# Designing an antibody Fv against a Legionella protein with a bacterial immunoglobulin-like domain

Target Legionella protein: MLNKLLVTGFTIVSLFVPHYALAQDDSCEVQVAVASPPIGLDQSVAFNVTNDNGLSKSIIMNGGDRPRIIGKLTCSPLPYNISATAYFTPQYEGLSGIRNQPIGECVLKAGPVVLNGSNNSVAVVFPNDFICNH

Starting Fv, numbered sequentially along each chain: VH: QVQLQQSGAELMNPGASVKISCKSTGYTSTSALFEWVKQRPGHGLEWMGEILFGAAYKNHNEKFKGKAIFTADASSNTAYMELSSLTSEDSAVYYCARLNIRDNPVMDYWGQGTLVTVSA VL: DVLMTQTPLSLPVSLGDQASISCRSSQTSVDEEDEQLIEWYLQKPGQSPKLLIYKASNRFSGVPDRVSGSGSGTDFTLKISRVEAEDLGVYYCFQPFFRRSTFGGGTKLEIK

Folding the sequences together gives this model.
């Protein structure tokens, strides 16, 4: 690809110009878990991972579920905001909408998280790692 | 390739405690879910519980709550299970397994097993 | 309690036979996509268990095509179309549950 003639006025440009042609590193992830107790089997937790570039990924977990991964996140210096919303899981379809209302909306205690090549994964546990609004 | 190396066989007195280790080597996720499984001689497999490596998450089979304690050491990629107040019912082979939560959460790698024998 | 019932407890076969092992769960376990959360493991003599099937019907890497899983709800089956010597051992079904993830009692596949 590169040769010495390109260095004499244009070769170094190929080392910098095709950066957008390189595979973006999307191997970053957030591991999510629900601590049960205190979270009951009749509760759900929606985890959300967002950034200022408009990335938004989410997952809904029930009390008692095993840990899961919100994966294929871009590894970059741009921080991720991690939040969680807890609410009751409806027992029957068509029952009260009150059971679908949020019990709490919470943000990660640690604040925004940078996921990059040297720190490509974080594990968060609801409610242990979160601060919830009253 | 991921390998799980468990600590060696233990011969224990009744009432004592034992700590079994499970070291992950090769390519491993530092945030793996580690499973513990009991097999008494002549019996089937029993799920004991799990620990999410690097986090506050632990999950016990109710039968083993109070008998087994799960811990992990991130710096050595090692999970531990401590069994307390040993009786003859605790004589078994104990397996650790890694659960890959990235794709399909199944026990895809298993340790070789650790035989614990509690003398009469 | 969650119960996982395997039948038969022992299955004597000749090499080349078809083998069929049943697993019944007292409860349903599915993921968020309604996939059946049933796994099958083989433990050969003197060895650790090895995963064969996950989500009822998916073969794990390296598992031969003669091994297949099926079923839904609470009734699941593992089939081996032509039994070979490497298939001998004890088969366990497994279902994840909150605090009570459970293995079945096992089915020993052995030569007549």
């Amino acid at each position: 690809m590169l040769n010495k003639l390109l260095v004499t006025g244009f070769t170094i440009v190929s080392l910098f110009v095709p950066h957008y042609a390189l595979a973006q590193d999307d191997s970053c992830e957030v591991q999510v878990a629900v601590a049960s107790p205190p979270i009951g089997l009749d509760q759900s937790v929606a985890f959300n991972v967002t950034n200022d570039n408009g990335l938004s990924k989410s997952i809904i977990m029930n009390g008692g579920d095993r840990p899961r991964i919100i994966g294929k996140l871009t590894c970059s210096p741009l921080p991720y905001n991690i939040s969680a919303t807890a609410y009751f899981t409806p027992q029957y379809e068509g029952l009260s909408g009150i059971r679908n209302q949020p019990i709490g909306e919470c943000v990660l205690k640690a604040g925004p998280v940078v996921l990059n090549g040297s720190n490509n994964s974080v594990a968060v546990v609801f409610p242990n790692d979160f601060i919830c609004n009253h | 390739q991921v390998q799980l190396q468990q600590s060696g066989a233990e011969l224990m007195n009744p009432g004592a405690s034992v700590k079994i280790s499970c070291k992950s080597t090769g390519y491993t996720s530092t945030s793996a879910l580690f499973e513990w499984v009991k097999q008494r001689p002549g019996h089937g497999l029993e799920w004991m519980g799990e620990i999410l490596f690097g986090a506050a998450y632990k999950n016990h089979n109710e039968k083993f709550k109070g008998k087994a304690i799960f811990t992990a050491d991130a710096s050595s990629n090692t999970a531990y299970m401590e069994l307390s107040s040993l009786t003859s019912e605790d004589s078994a082979v104990y397996y650790c397994a890694r659960l890959n939560i990235r794709d399909n959460p199944v026990m895809d790698y298993w340790g070789q097993g650790t035989l614990v024998t509690v003398s009469a | 309690d969650v119960l996982m019932t395997q039948t038969p407890l022992s299955l004597p076969v000749s090499l080349g036979d078809q083998a069929s092992i049943s697993c019944r769960s007292s409860q349903t376990s599915v993921d968020e996509e309604d996939e059946q959360l049933i796994e099958w493991y083989l433990q050969k003599p003197g060895q650790s268990p090895k995963l064969l099937i996950y989500k009822a019907s998916n073969r794990f890497s390296g598992v031969p095509d003669r091994v297949s899983g099926s079923g839904s709800g609470t009734d699941f089956t593992l089939k081996i179309s032509r039994v070979e010597a490497e298939d001998l051992g004890v088969y366990y079904c497994f279902q994840p549950f909150f605090r009570r993830s459970t293995f079945g009692g096992g089915t020993k596949l052995e030569i007549k």

All structures and outcomes here are computed predictions, not laboratory measurements.

## 1. Heavy-chain S31L

Heavy-chain S31, in CDR-H1, grazes target Q31. Would S31L strengthen the binder's grip?

Result: No, the predicted grip weakens, so the starting design remains the current lead. Leucine packs against target Q31 and A123. These added contacts do not explain the loss, though the site may suit a smaller side chain.

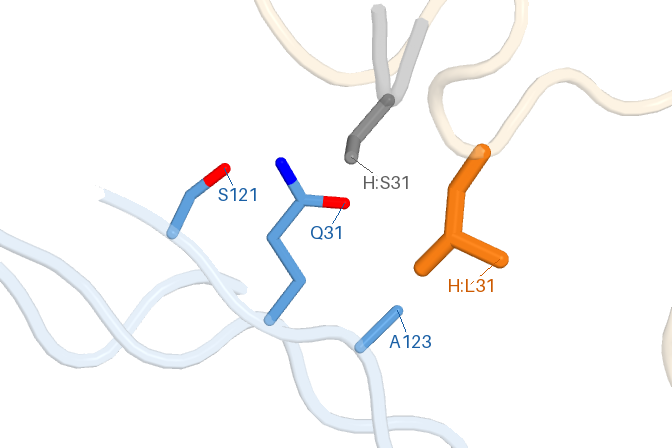
Heavy-chain S31L near target Q31, S121 and A123, with the old side chain gray, the new one orange and target residues blue. These views use one predicted model apiece and draw its polar contacts as dashes; the discussion ignores those that don't recur across predictions.

## 2. Heavy-chain L52Y, L99F, I101R and R102F

Heavy-chain L52 rests on target P67, L99 on target R66, and I101 on target Q31, P67 and I69. Heavy-chain R102 forms a salt bridge with target E29 and touches I69. Would swapping the current lead for this variant improve binding?

Result: No, it is a large predicted setback, and the changes are dropped. The variant cannot be placed reliably on the target. Crowding by aromatic rings, a buried charge or the lost salt bridge could each contribute.

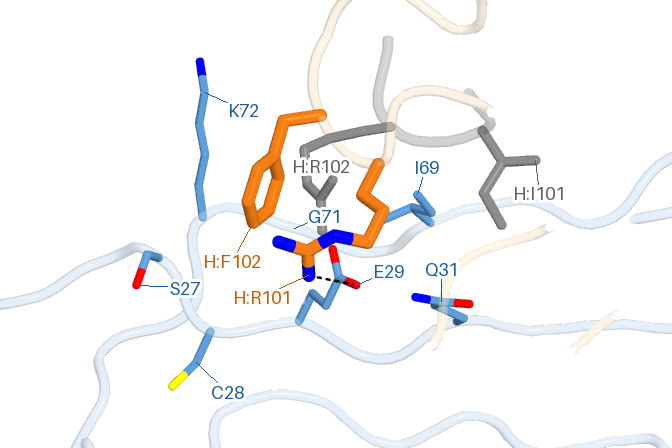
Heavy-chain R102F and I101R near target E29, Q31 and I69.

## 3. Heavy-chain L99A

Heavy-chain L99, in CDR-H3, lies against target R66. Does L99A push affinity up or down?

Result: Neither direction, the prediction suggests, so leucine stays. Alanine hardly reaches target R66, but the backbone of heavy-chain P105 gains a hydrogen bond to that arginine, perhaps offsetting the lost packing.

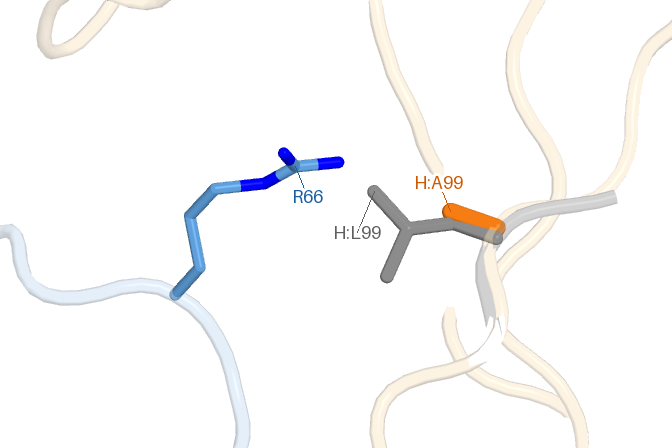
Heavy-chain L99A beside target R66.

## 4. Heavy-chain Y57F and light-chain F94G

Heavy-chain Y57, in CDR-H2, packs against target A33 and P67, while light-chain F94, in CDR-L3, has no lasting target contact. Does this pair of changes raise, lower or preserve binding?

Result: It preserves predicted binding and is not adopted. Heavy-chain F57 keeps both contacts and adds target V34, suggesting that the tyrosine hydroxyl is dispensable. Light-chain G94 also stays off the target.

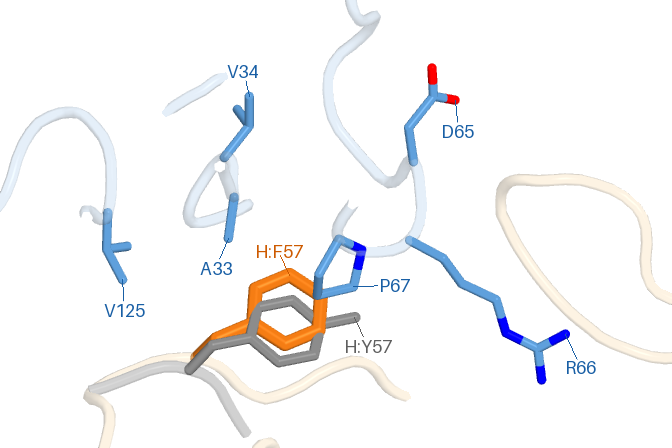
Heavy-chain Y57F near target A33, V34 and P67.

## 5. Heavy-chain L33R

Heavy-chain L33, in CDR-H1, sits against target P67. Would you expect L33R to destabilise the complex?

Result: Yes, the complex is predicted to be much less stable, and leucine stays. No dependable binding arrangement emerges. A long, charged side chain probably suits the nonpolar proline ring poorly, and neighbouring target R66 may repel it.

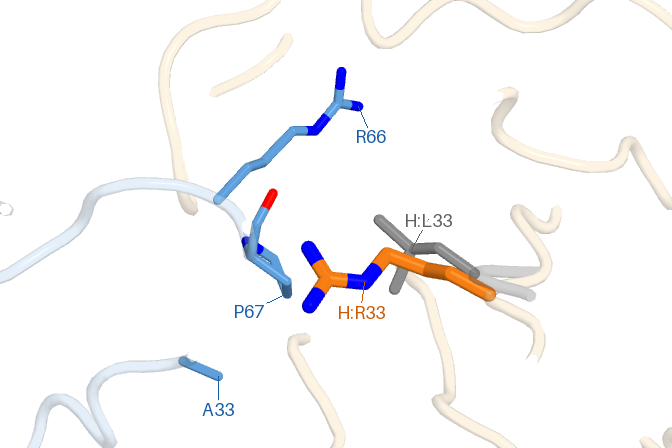
Heavy-chain L33R laid onto the earlier design's pose, near target A33, R66 and P67.

## 6. Heavy-chain S29L, E35R and Y57L, and light-chain P96F

Heavy-chain S29 has no consistent partner, heavy-chain E35 forms a salt bridge with target R66, and heavy-chain Y57 covers target A33 and P67. Light-chain P96 brushes target R66. Would these changes tighten the grip?

Result: No, the modelled grip weakens, and none is kept. The binder's placement is uncertain. E35R plausibly turns attraction to target R66 into repulsion, but its effect cannot be separated from the others.

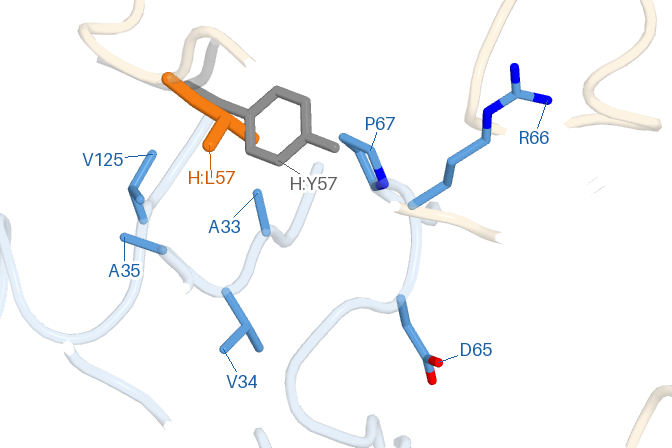
Heavy-chain Y57L laid onto the earlier design's pose, near target A33, P67 and V125.

## 7. Heavy-chain Y57V

Here valine replaces the heavy-chain tyrosine that lies on target A33 and P67. Would Y57V improve on the current lead?

Result: No, it is a predicted setback with no trustworthy pose, so tyrosine stays. Since phenylalanine is tolerated, this position probably needs the reach and flat surface of an aromatic ring.

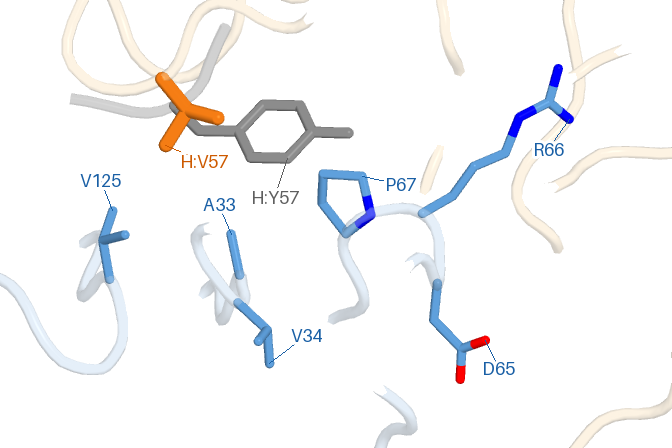
Heavy-chain Y57V near target A33, P67 and V125.

## 8. Heavy-chain S31A

Heavy-chain S31 offers a small polar side chain that only skims target Q31. In your view, does S31A move affinity up or down?

Result: Up, by prediction, and this variant becomes the current lead. Alanine nestles against target Q31 and I69. Given leucine's poorer showing, the site seems to favor a nonpolar group only if it is small.

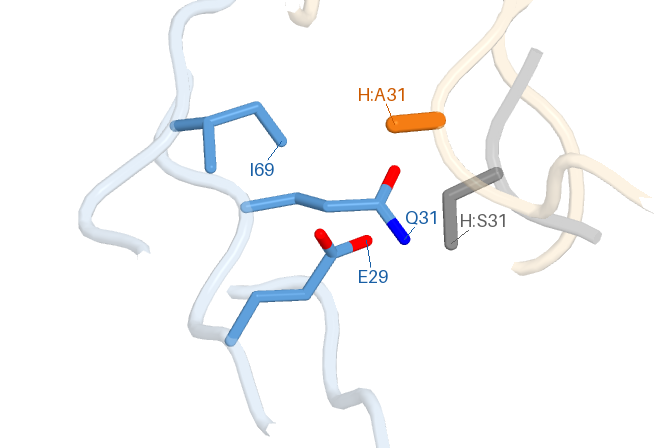
Heavy-chain S31A near target E29, Q31 and I69, with the earlier binder laid onto the variant's pose.

## 9. Heavy-chain A55K and light-chain R99S

Heavy-chain A55, in CDR-H2, lightly touches target A123 and V125. Light-chain R99, in CDR-L3, hydrogen-bonds to the backbone of target S36. Is binding raised, lowered or preserved by these changes?

Result: Predicted binding is lowered, and the pair is set aside. Heavy-chain K55 packs against target A123 and V125, hydrogen-bonds to the A123 backbone and forms a salt bridge with target D129. Heavy-chain Y57 also reaches target V125.

However, light-chain S99 loses the hydrogen bond, light-chain F98 leaves target S36, and heavy-chain L52 leaves target P67. These losses may outweigh the gains.

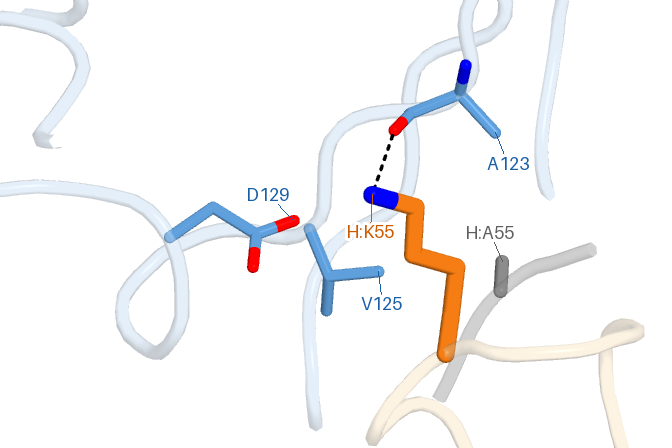
Heavy-chain A55K near target A123, V125 and D129.

## 10. Heavy-chain I101L and P105L, and light-chain F98S and S101P

Heavy-chain I101 now contacts target P67, R68 and I69, and light-chain F98 contacts target S36, L41 and G64. Heavy-chain P105 and light-chain S101 both graze target R66. Would you expect these changes to destabilise the complex?

Result: No, the modelled complex is stabilised, and all four enter the current lead. Heavy-chain L101 holds target P67 and I69, heavy-chain L105 has no stable contact, and light-chain S98 merely brushes target R66. That arginine gains packing from light-chain P101 and a hydrogen bond from the light-chain P96 backbone.

Elsewhere, heavy-chain Y57 gains target V125 and light-chain R99 gains target G64, while heavy-chain L33 and L52 lose target R66 and P67, respectively. A closer light-chain fit around target R66 may explain the gain, but no single change can be credited.

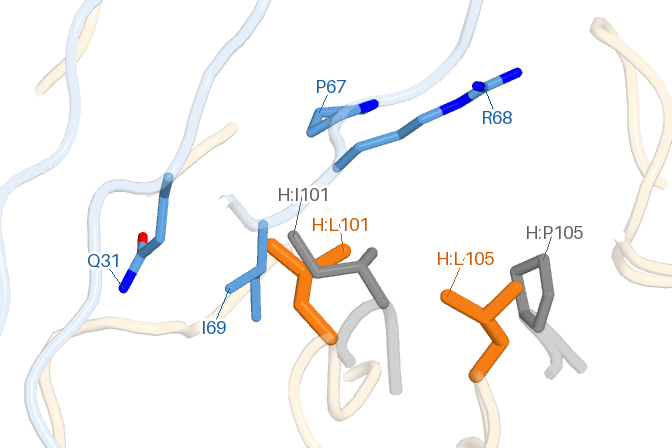
Heavy-chain I101L and P105L near target Q31, P67, R68 and I69.

## 11. Heavy-chain T30G and A55K

Heavy-chain T30 just reaches target S121, and heavy-chain A55 just reaches target V125. Would T30G with A55K strengthen the grip?

Result: Yes, predicted binding strengthens, and both join the current lead. Glycine still only grazes target S121. Lysine again bonds to the target A123 backbone, packs against A123 and V125, and pairs with D129.

The lysine is the likelier contributor, which would point to light-chain R99S as the problem in variant 9. Neither variant isolates A55K, however, and their backgrounds differ.

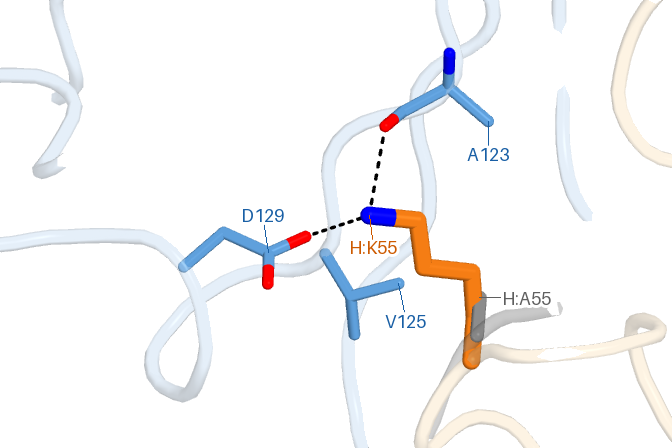
Heavy-chain A55K beside target A123, V125 and D129.

## 12. Heavy-chain L52V and R102L

Heavy-chain L52 now skims target A33 and V125, while heavy-chain R102 keeps its salt bridge with target E29. Would trading the current lead for this variant be an improvement?

Result: No, it is a large computed setback, and both changes are discarded. No reliable pose emerges. Leucine cannot replace the charge pair, and the shorter valine may leave a gap, so either change could matter.

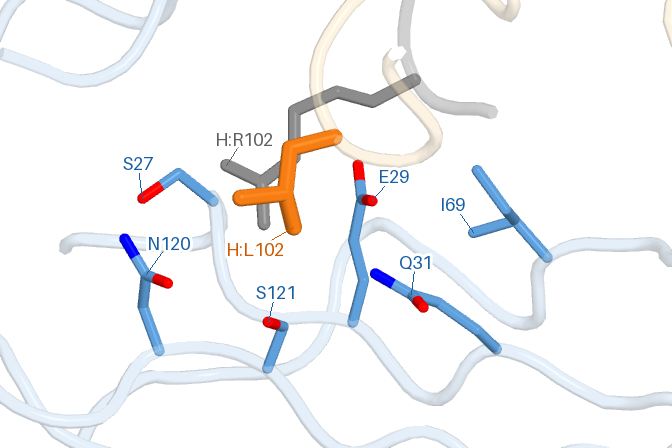
Heavy-chain R102L near target E29, Q31 and I69.

## 13. Heavy-chain R102F

This time only heavy-chain R102, the CDR-H3 partner of target E29, changes. Does R102F send affinity up or down?

Result: Down, in the prediction, so arginine stays. Phenylalanine packs against target I69, but this nonpolar contact apparently cannot make up for the salt bridge.

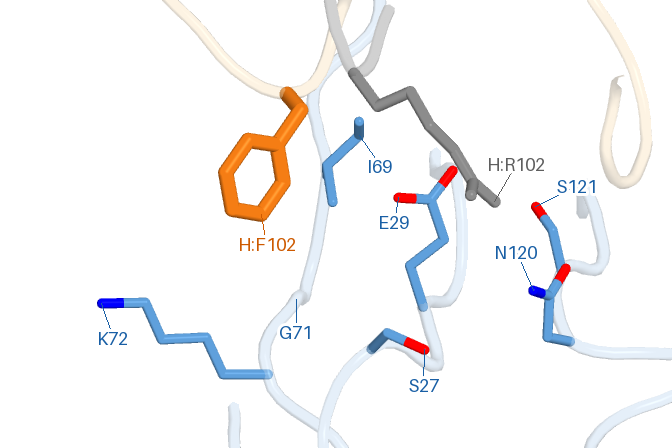
Heavy-chain R102F near target S27, E29 and I69.

## 14. Heavy-chain S29K

Heavy-chain S29, in CDR-H1, now makes glancing contact with target N120. Does S29K raise, lower or preserve binding?

Result: It raises predicted binding and joins the current lead. Lysine forms a salt bridge with target E29, hydrogen-bonds to the target S27 backbone, and lies along target E29, N120 and S121. Its length and charge probably supply what serine cannot, although heavy-chain L101 loses packing against target Q31.

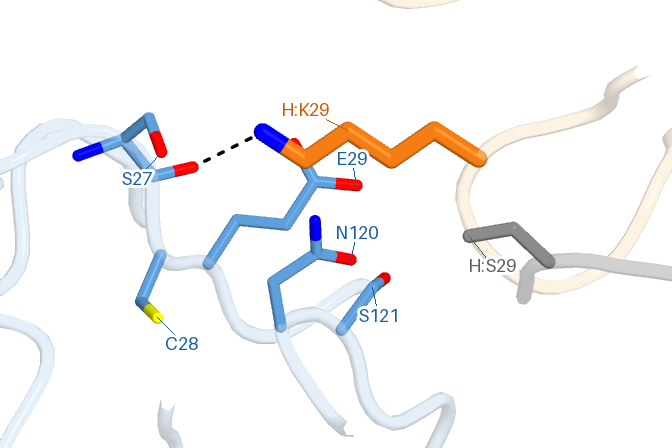
Heavy-chain S29K near target S27, E29, N120 and S121.

## 15. Heavy-chain A32I

Heavy-chain A32, in CDR-H1, makes no persistent target contact. Would you expect A32I to destabilise the complex?

Result: No, predicted stability stays about the same, and alanine is retained. Isoleucine does not engage the target either, which probably explains why the extra bulk matters little.

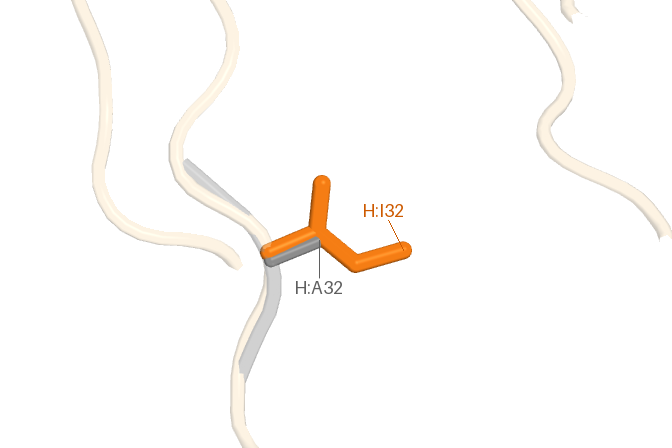
Heavy-chain A32I, with no target residue close enough to draw.

## What the predictions favor

The best design is variant 14, predicted to bind far better than the start and with a confidently modelled interface. It carries heavy-chain S29K, T30G, S31A, A55K, I101L and P105L, plus light-chain F98S and S101P.

Final Fv: VH: QVQLQQSGAELMNPGASVKISCKSTGYTKGAALFEWVKQRPGHGLEWMGEILFGKAYKNHNEKFKGKAIFTADASSNTAYMELSSLTSEDSAVYYCARLNLRDNLVMDYWGQGTLVTVSA VL: DVLMTQTPLSLPVSLGDQASISCRSSQTSVDEEDEQLIEWYLQKPGQSPKLLIYKASNRFSGVPDRVSGSGSGTDFTLKISRVEAEDLGVYYCFQPFSRRPTFGGGTKLEIK

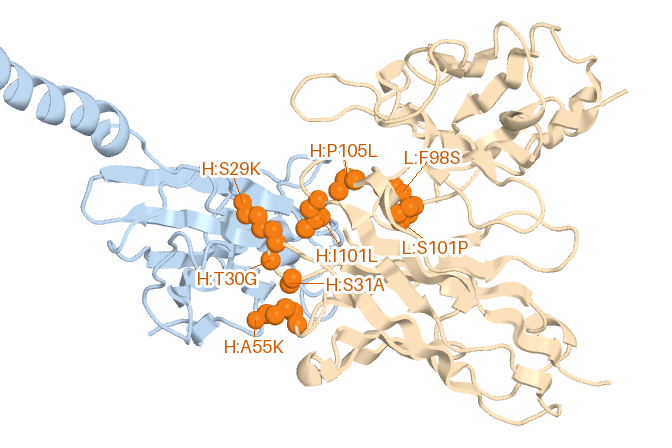
The whole final complex, with the target pale blue, the binder pale orange and side chains that differ from the start as orange spheres.

The predictions favor matched charges around a nonpolar centre. Acidic heavy-chain E35 and E50 pair with target R66, and light-chain E32 with target R68. Basic heavy-chain K29 and R102 meet target E29, while heavy-chain K55 reaches target D129.

At the centre, heavy-chain L33, L101 and an aromatic ring at 57 cover target P67, with L101 extending to target I69. Nearby, heavy-chain position 31 does best with a small alanine. Light-chain P96 and P101 help enclose target R66, and light-chain R99 rests on target L41 and G64.

Heavy-chain positions 32 and 99 tolerate the changes tried. The heavy-chain changes to avoid are a positive charge at 33, leucine's bulk at 31, loss of the ring at 57 and loss of the charge at 102. Reversing the charge of heavy-chain E35 or shortening light-chain R99 also looks unfavorable, though that evidence comes only from combined changes.